# Fitting an antibody to an HMA domain

The binder covers one face of an HMA domain-containing protein: a helix, the cysteine-bearing loop that leads into it, and a neighbouring strand and loops. It is an antibody Fv with a heavy chain (HC) and a light chain (LC). All structures and outcomes here are a structural model's predictions, plausible but untested by experiment.

Target sequence: MAEQTRIIKIDGMTCGGCVASVHTATAGIDGLTTISIELADNQATVTFDDSLTSAEDIAAAIEDAGFDAIVVNS

Starting design: VH: EVQLVESGPALVKPTQTLTLTCSFSGFSLSTDGVGISWIRQPPGKALEWLALIVDQKYEPYITYSSSLKTRLTISKDTSKSQVVLTMTNMDPVDTATYYCARTRLLPGLGGPYFDLWGRGTLVTVSS VL: QPVLTQPPSASGTPGQRVTISCSGSSSNIGSYGVSWYQQVPGTAPKLLIYGNSDRPSGVPDRFSGSKSATSASLAISGLQSEDEADYYCAADIEGSEDLLVFGGGTKLTVL

Co-folded model of the target and the binder:
């Protein structure tokens, strides 16, 4: 029920196609409201409903797309 | 039958805004790893990618050619199975055949490709 | 600004093998995939190769693709008269924000 915003560090994103791939990999996640990717910072900012998903589930989907993903504690 | 069809004006005057519609059938934008791109080709010249839209659960993912992004807007109307491209401030150098294409992203690799193309629509920009 | 360079033309006789190169100017070609398109004059492009070397259903196995860090290659073996067309590579390029960049195209003539 609570919306959370978290940062996920993503290694291996070097191009615009990589950003598109991360968006595609996360597109079907229930509860993921927004994902904003900064290629220059190698990170995604995700907003999600924590009753439906988690930052760790989102990071796992990014890893399935072929990137290293680490949820940032903050 | 899986297909895409471009529609829009054949002639635009300089400074006008171009609006093109891509009507697609036989597939859904909600399919994983599917998007629509616009690509253009000036007569006798190379292909140039313009824009991508990928449907997502809450808001679509949209990206534009970095050289043209201030002039481009892409949107979807899923109830009509259509994607619309708007390009502002048209100039004679923008004369080209405009294609829409189904964009596929490789699972786990992220490399995009265009597996289905419309026939294209020629847009001439002339006074 | 990243570009993909292809030879402007190539030629061969029926039955021969031809290759068409695609190279980045000052950057590695991107990590994730080169695709190749055939365009018969007056028609829309058609996908031949994706993911560097994969063929979609319906593309003959005489078309093959490969990639190194800075270049990619399309090979056409057993050349046939219907292979006369323009050929384009497309790839993501390191440092570019664009989804992908197309090469300048190669006109293949079958003699």

Numbering runs sequentially along each chain, without an antibody scheme. Binder residues carry HC or LC, and all others belong to the target. Each design is made from, and compared with, the best so far, called the baseline.

## The cysteine loop and the helix face

What do HC L109P in CDR-H3 and LC G95Y in CDR-L3 do for a starting design that has no reliable placement on the target? The pair is predicted to bind better and becomes the baseline. LC Y95 lies against T14 and shares a backbone hydrogen bond with it, while HC P109 makes no lasting contact. Both mutations restrict backbone freedom, so either may help by steadying its loop.

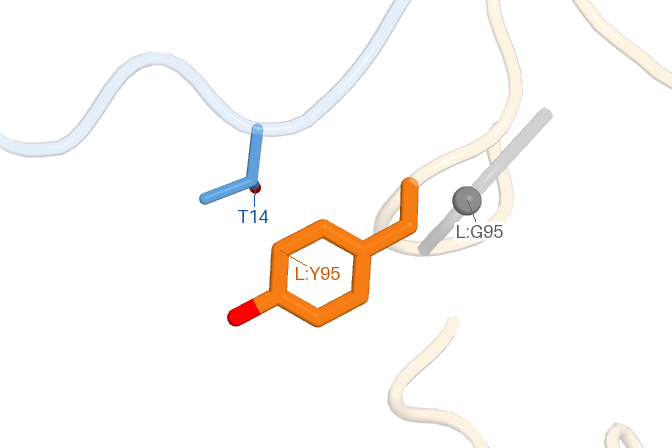
LC G95Y beside T14, with the old side chain gray, the new one orange and the target's residues blue. The close-ups each come from a single predicted structure, whose polar contacts are dashed; some don't hold up in repeat predictions, and the text doesn't count them.

HC L105 rests on A20, LC E97 grazes G16 and L39, and LC L99 grazes G16, G17 and A20. What follows from HC L105N, LC E97L and LC L99Y? Predicted affinity holds about level, and the baseline stays. HC N105 meets S21, LC L97 meets L39, LC Y99 covers G17 and A20, and HC Q56 settles against H23. Extra contacts alone evidently do not ensure a gain.

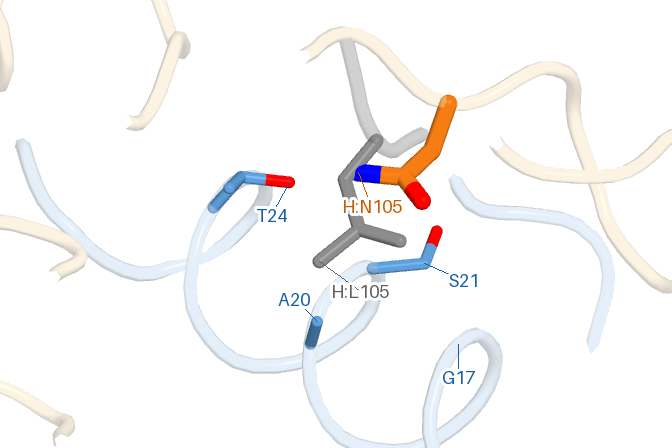
HC L105N near G17, A20, S21 and T24, with the old binder laid onto the new pose.

LC Y32 in CDR-L1 covers C15, G17 and C18. How does LC Y32K fare alongside HC L105Q, which replaces the leucine on A20? The design underperforms in silico. It has no dependable pose, possibly because flexible polar side chains cover these small, mostly nonpolar residues poorly.

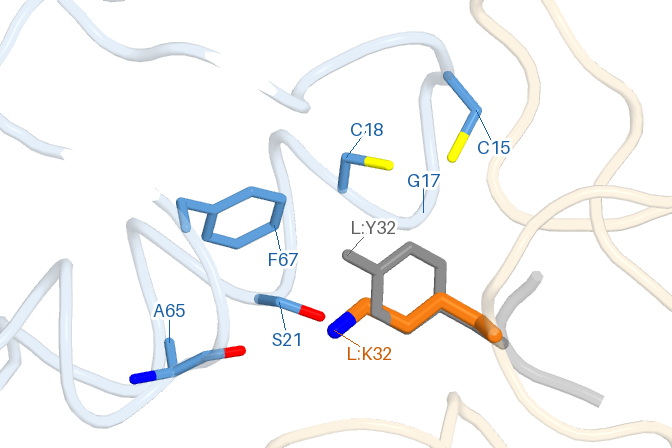
LC Y32K with C15, G17, C18 and nearby target residues.

What if HC Y61L changes the CDR-H2 ring lying on A20 and H23, while LC I93D changes a residue that skims C15? Predicted affinity falls steeply, and the binder's position becomes uncertain. Losing an aromatic face against histidine could be responsible, as could placing a charge where isoleucine supports its loop.

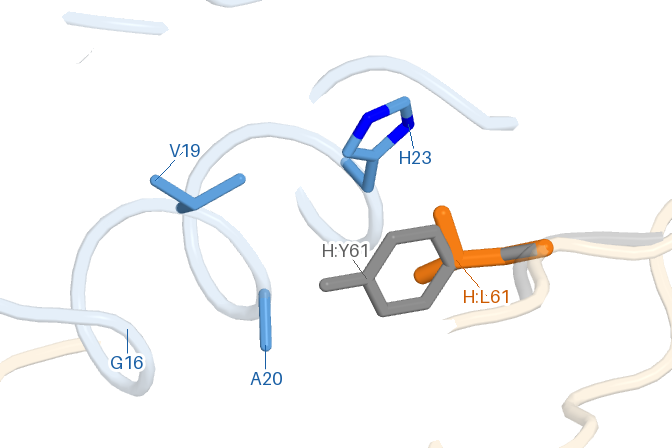
HC Y61L near V19, A20 and H23, with the variant laid onto the earlier design's pose.

HC K57 forms a salt bridge with D30, LC E94 brushes T14, and LC Y95 holds T14. Where do HC K57R, LC E94A and LC Y95S lead? The design comes out behind in the prediction, with no settled placement. Arginine keeps the positive charge, so lost bulk at LC 95 is a reasonable suspect, though the effects cannot be separated.

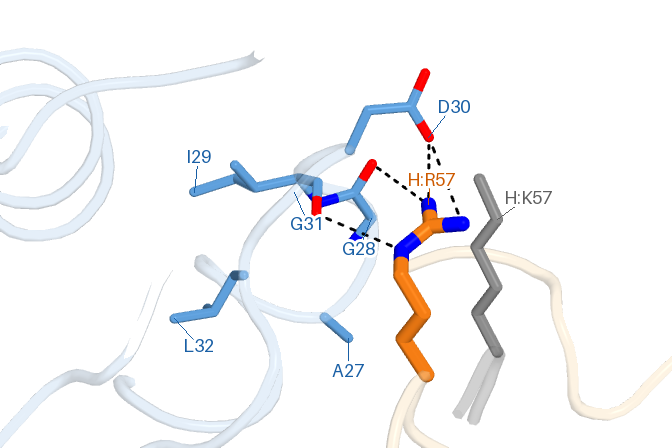
HC K57R beside the target stretch from A27 to L32, including D30.

How do HC L105A and LC Y32D compare with leucine on A20 and tyrosine over C15, G17 and C18? They are predicted to bind worse, and no clear pose emerges. Both charges at LC 32 have now appeared in weaker predictions, suggesting a preference for nonpolar cover, but HC 105 changes each time too.

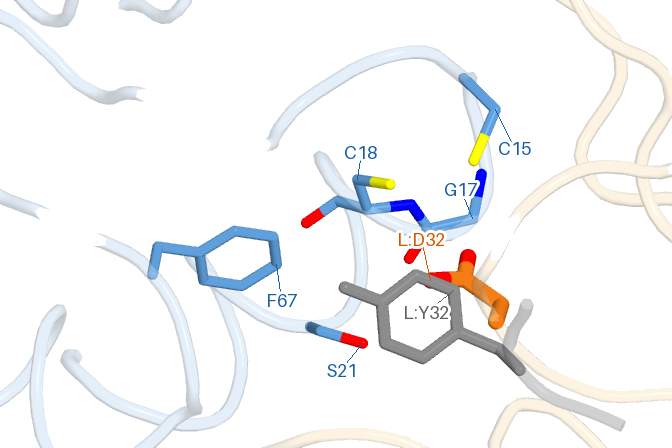
LC Y32D with C15, G17, C18, S21 and F67.

What about LC Y32L over the same cysteines, together with LC S96Y at a residue whose backbone bonds to that of G16? The modelled interface is about as good as before, so the baseline stands. Leucine covers C15, G17 and C18, implying that a ring is dispensable here. The G16 bond survives, as suits an interaction between backbones.

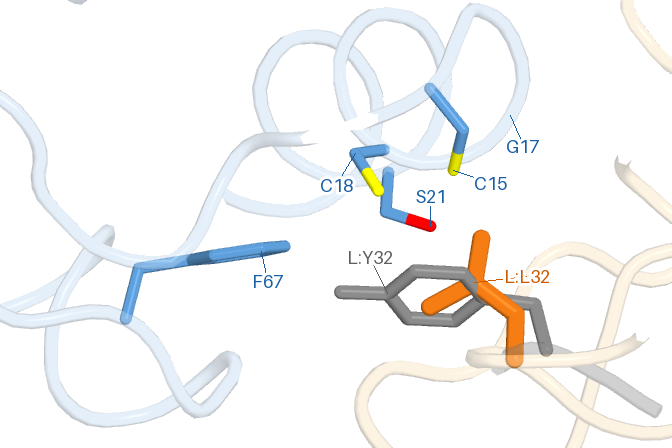
LC Y32L with C15, G17, C18, S21 and F67.

## Along the helix to its far end

HC K57 pairs with D30, and HC L106 lightly touches S21. What is the effect of HC K57L with HC L106Y? The prediction hardly moves, and neither is kept. HC L57 loses the salt bridge but lies against G28 and bonds to A27 through the backbone, which may compensate. HC Y106 stays marginal, and HC P112 closes on G17.

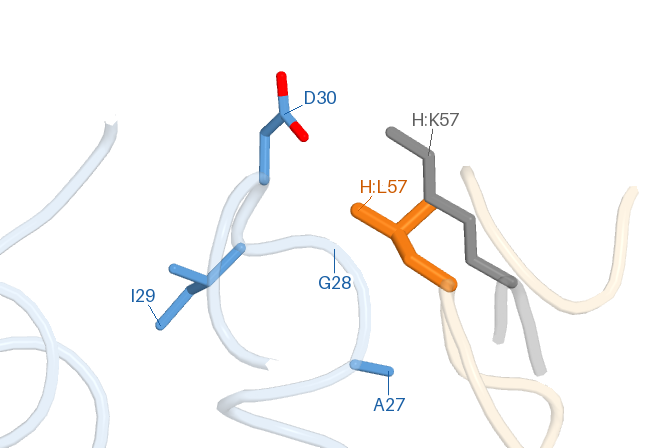
HC K57L near A27, G28, I29 and D30.

What happens when HC L105P replaces the leucine on A20 and LC Y95L replaces the tyrosine on T14? The modelled interface improves, giving a new baseline. HC P105 spans A20, S21 and T24, while LC L95 keeps the T14 contacts and adds A40. Elsewhere, HC P107 reaches C18 and F67, and HC Q56 leans on H23. Proline may shape CDR-H3 to the helix, although the leucine could share the credit.

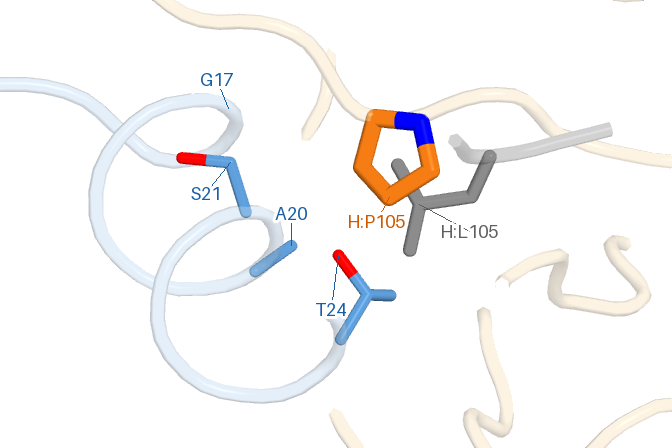
HC L105P with G17, A20, S21 and T24.

HC G33 in CDR-H1 just reaches T24, and HC Y61 now lies across V19, A20 and H23. How does the design respond to HC G33F and HC Y61R? It is predicted to bind far worse and cannot be placed reliably. This echoes the leucine design at HC 61 and points to a need for tyrosine, though phenylalanine might also crowd the helix.

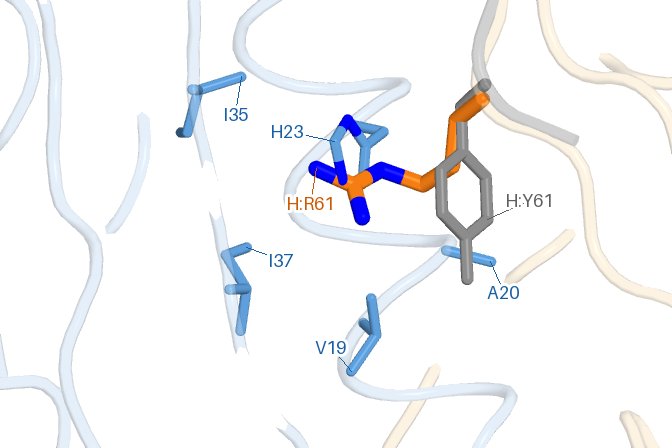
HC Y61R near V19, A20 and H23, with the variant laid onto the earlier design's pose.

What comes of HC G33K at that glycine by T24, paired with LC S31K at a residue lacking stable contact? The design ties with the baseline in silico and is set aside. HC K33 rests on T24, and LC K31 remains free. HC K57 presses on D30 but gives up a backbone bond to A27, so gains and losses may cancel.

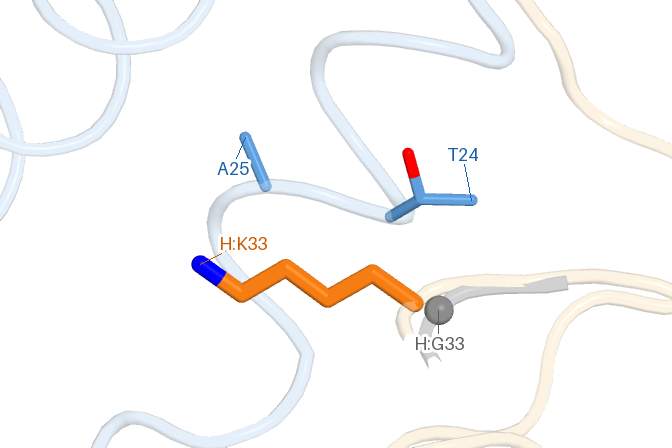
HC G33K beside T24 and A25.

HC V54 sits against H23 and T24, whereas LC D98 only skims G16. What do HC V54S and LC D98Y bring? The modelled interface deteriorates sharply, leaving no trustworthy pose. Serine probably removes useful nonpolar packing on the helix, but the bulky tyrosine could also disturb CDR-L3.

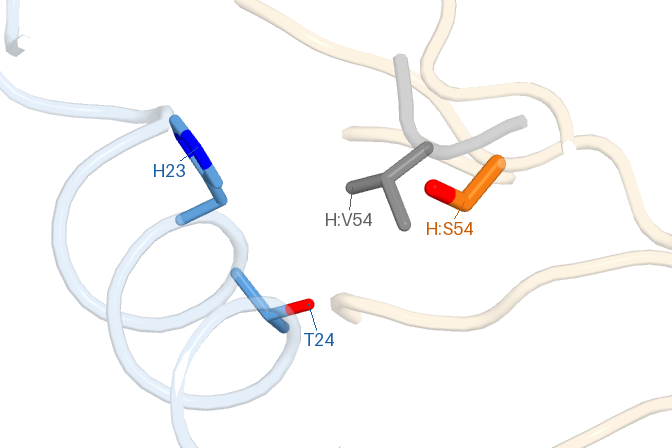
HC V54S beside H23 and T24.

## The loops and strand around the helix

LC L95 touches T14 and A40, and LC S96 bonds to the backbone of G16. Do LC L95R and LC S96K change the picture? Predicted affinity is essentially unchanged, and the baseline remains. The backbone bonds to T14 and G16 persist, and the arginine adds hydrogen bonds to N42 and the L39 backbone. CDR-H3 gains contact with A65 and G17 but loses packing on A20, C18 and F67, perhaps offsetting those additions.

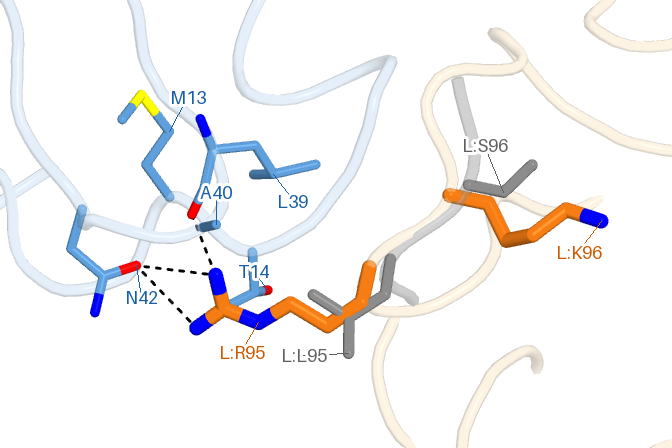
LC L95R and LC S96K near T14, L39, A40 and N42.

HC Y58 lies on L32 and T33, HC Y61 covers V19, A20 and H23, and LC Y32 touches C15 and hydrogen-bonds to T14. What results from HC Y58H, HC Y61L and LC Y32K together? The design comes out far behind in the prediction, its placement unresolved. The latter two mutations appear in earlier setbacks, so this says little about histidine itself.

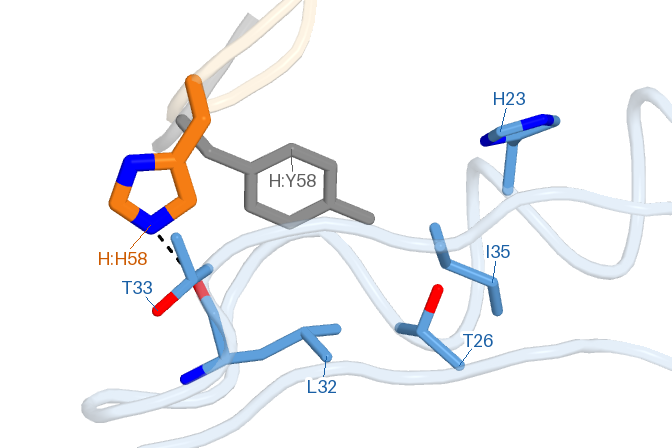
HC Y58H with L32, T33 and nearby target residues.

HC Q56 contacts H23 and A27, hydrogen-bonding to the histidine's side chain and backbone. HC P112 grazes G17, and LC L95 meets T14 and A40. How do HC Q56K, HC P112S and the reversion LC L95Y fare? Predicted affinity rises, and all three enter the baseline. HC K56 retains hydrogen bonding to H23 and contact with A27, HC S112 is peripheral, and LC Y95 holds the leucine's partners.

The larger shift is in CDR-H3. HC G108 bonds to the A65 backbone and HC P109 settles on G12 and F67, while HC P107 leaves C18 and F67 and HC P105 leaves A20. Removing a proline may let the loop reseat, though no design isolates this.

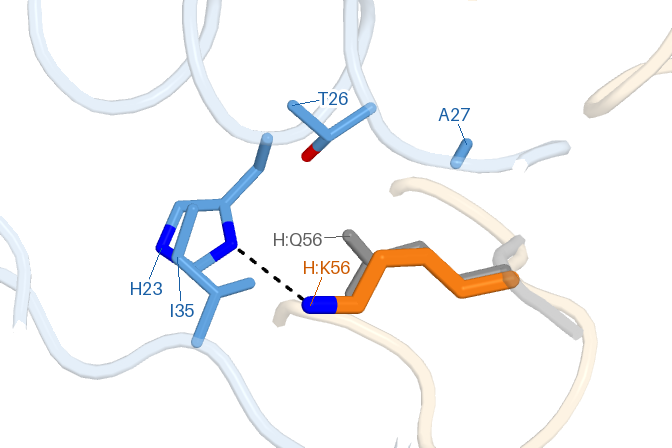
HC Q56K with H23, T26, A27 and I35.

HC V34 brushes T24, HC Y58 rests on L32 and T33, and LC L99 skims G16, G17 and A20. What if they change through HC V34I, HC Y58R and LC L99V? The design underperforms badly in silico and has no convincing pose. The tyrosine is the most substantial contact replaced, making it the likeliest cause, although the other swaps could upset loop packing.

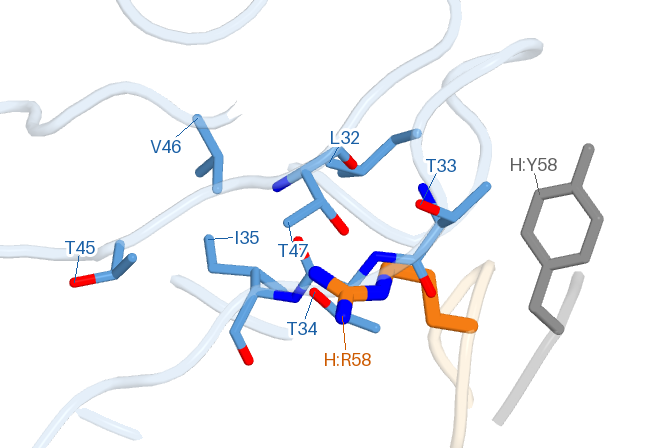
HC Y58R near L32, T33, T34 and I35, with the variant laid onto the earlier design's pose.

HC G33 still grazes T24, while HC T103 and LC S31 have no consistent target partner. What do HC G33K, HC T103V and LC S31K do together? This design comes out ahead in the prediction and becomes the baseline. HC K33 lies on T24 as HC P105 withdraws from it, and the other two still lack steady contact. The contacts do not explain the gain. Since the lysines were neutral earlier, valine may support CDR-H3 from within, but the baseline has also changed.

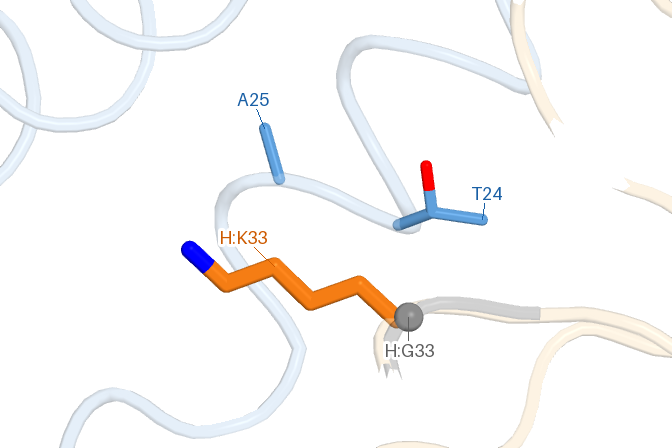
HC G33K with T24 and A25.

HC G108 bonds to the A65 backbone, and HC G111 sits lightly by C15, G17 and C18. What happens when HC G108F and HC G111S give them side chains? The modelled interface deteriorates, and both are dropped. HC F108 keeps the bond and covers C18, G66 and F67, and HC P105 regains T24. However, HC S111 has no stable contact, HC P109 leaves G12 and F67, and LC D92 loses its hydrogen bond to the G17 backbone. The added bulk seems to displace its neighbours.

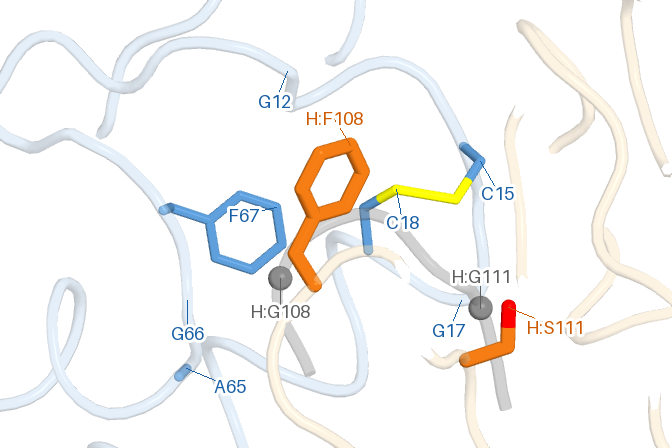
HC G108F and HC G111S near G12, C15, G17, C18, A65, G66 and F67.

## The whole interface

The best design carries HC G33K, HC Q56K, HC T103V, HC L105P, HC L109P, HC P112S, LC S31K and LC G95Y. It is predicted to bind far better than the start, with a confidently modelled interface.

Final design: VH: EVQLVESGPALVKPTQTLTLTCSFSGFSLSTDKVGISWIRQPPGKALEWLALIVDKKYEPYITYSSSLKTRLTISKDTSKSQVVLTMTNMDPVDTATYYCARVRPLPGPGGSYFDLWGRGTLVTVSS VL: QPVLTQPPSASGTPGQRVTISCSGSSSNIGKYGVSWYQQVPGTAPKLLIYGNSDRPSGVPDRFSGSKSATSASLAISGLQSEDEADYYCAADIEYSEDLLVFGGGTKLTVL

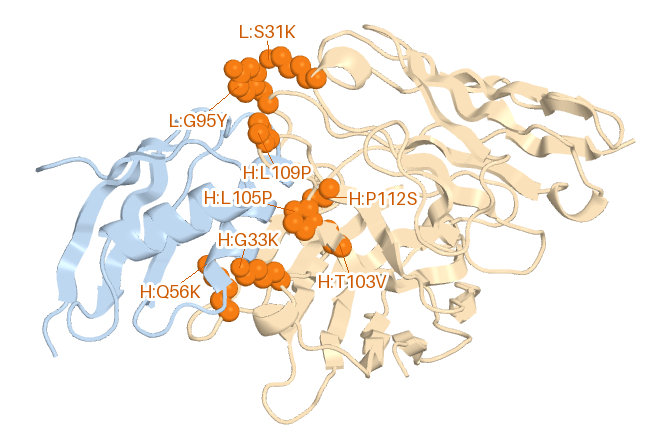
The final complex, with the target pale blue, the binder pale orange and side chains that differ from the start as orange spheres.

Around the target's cysteines, the predictions favor backbone bonds from LC 95 to T14 and LC 96 to G16, plus a hydrogen bond from LC D92 to the G17 backbone. Tyrosine or leucine suits LC 32. A long or bulky side chain suits LC 95, whereas LC 96 tolerates variety.

Along the helix, they favor HC Y61 across V19, A20 and H23, nonpolar HC V54 by H23 and T24, compact HC P105 on S21, and a hydrogen-bonding partner for H23 at HC 56. Beyond it, HC Y58 covers T33 and HC K57 pairs with D30, though that salt bridge appears replaceable. On the opposite flank, HC G108 and HC P109 fit against A65, G12 and F67.

The predictions argue against charge at LC 32, serine at HC 54, replacing HC Y58 or HC Y61, and enlarging HC G108 and HC G111 together. Because these mutations all come in combinations, the firmest warnings are those that recur, above all the loss of HC Y61.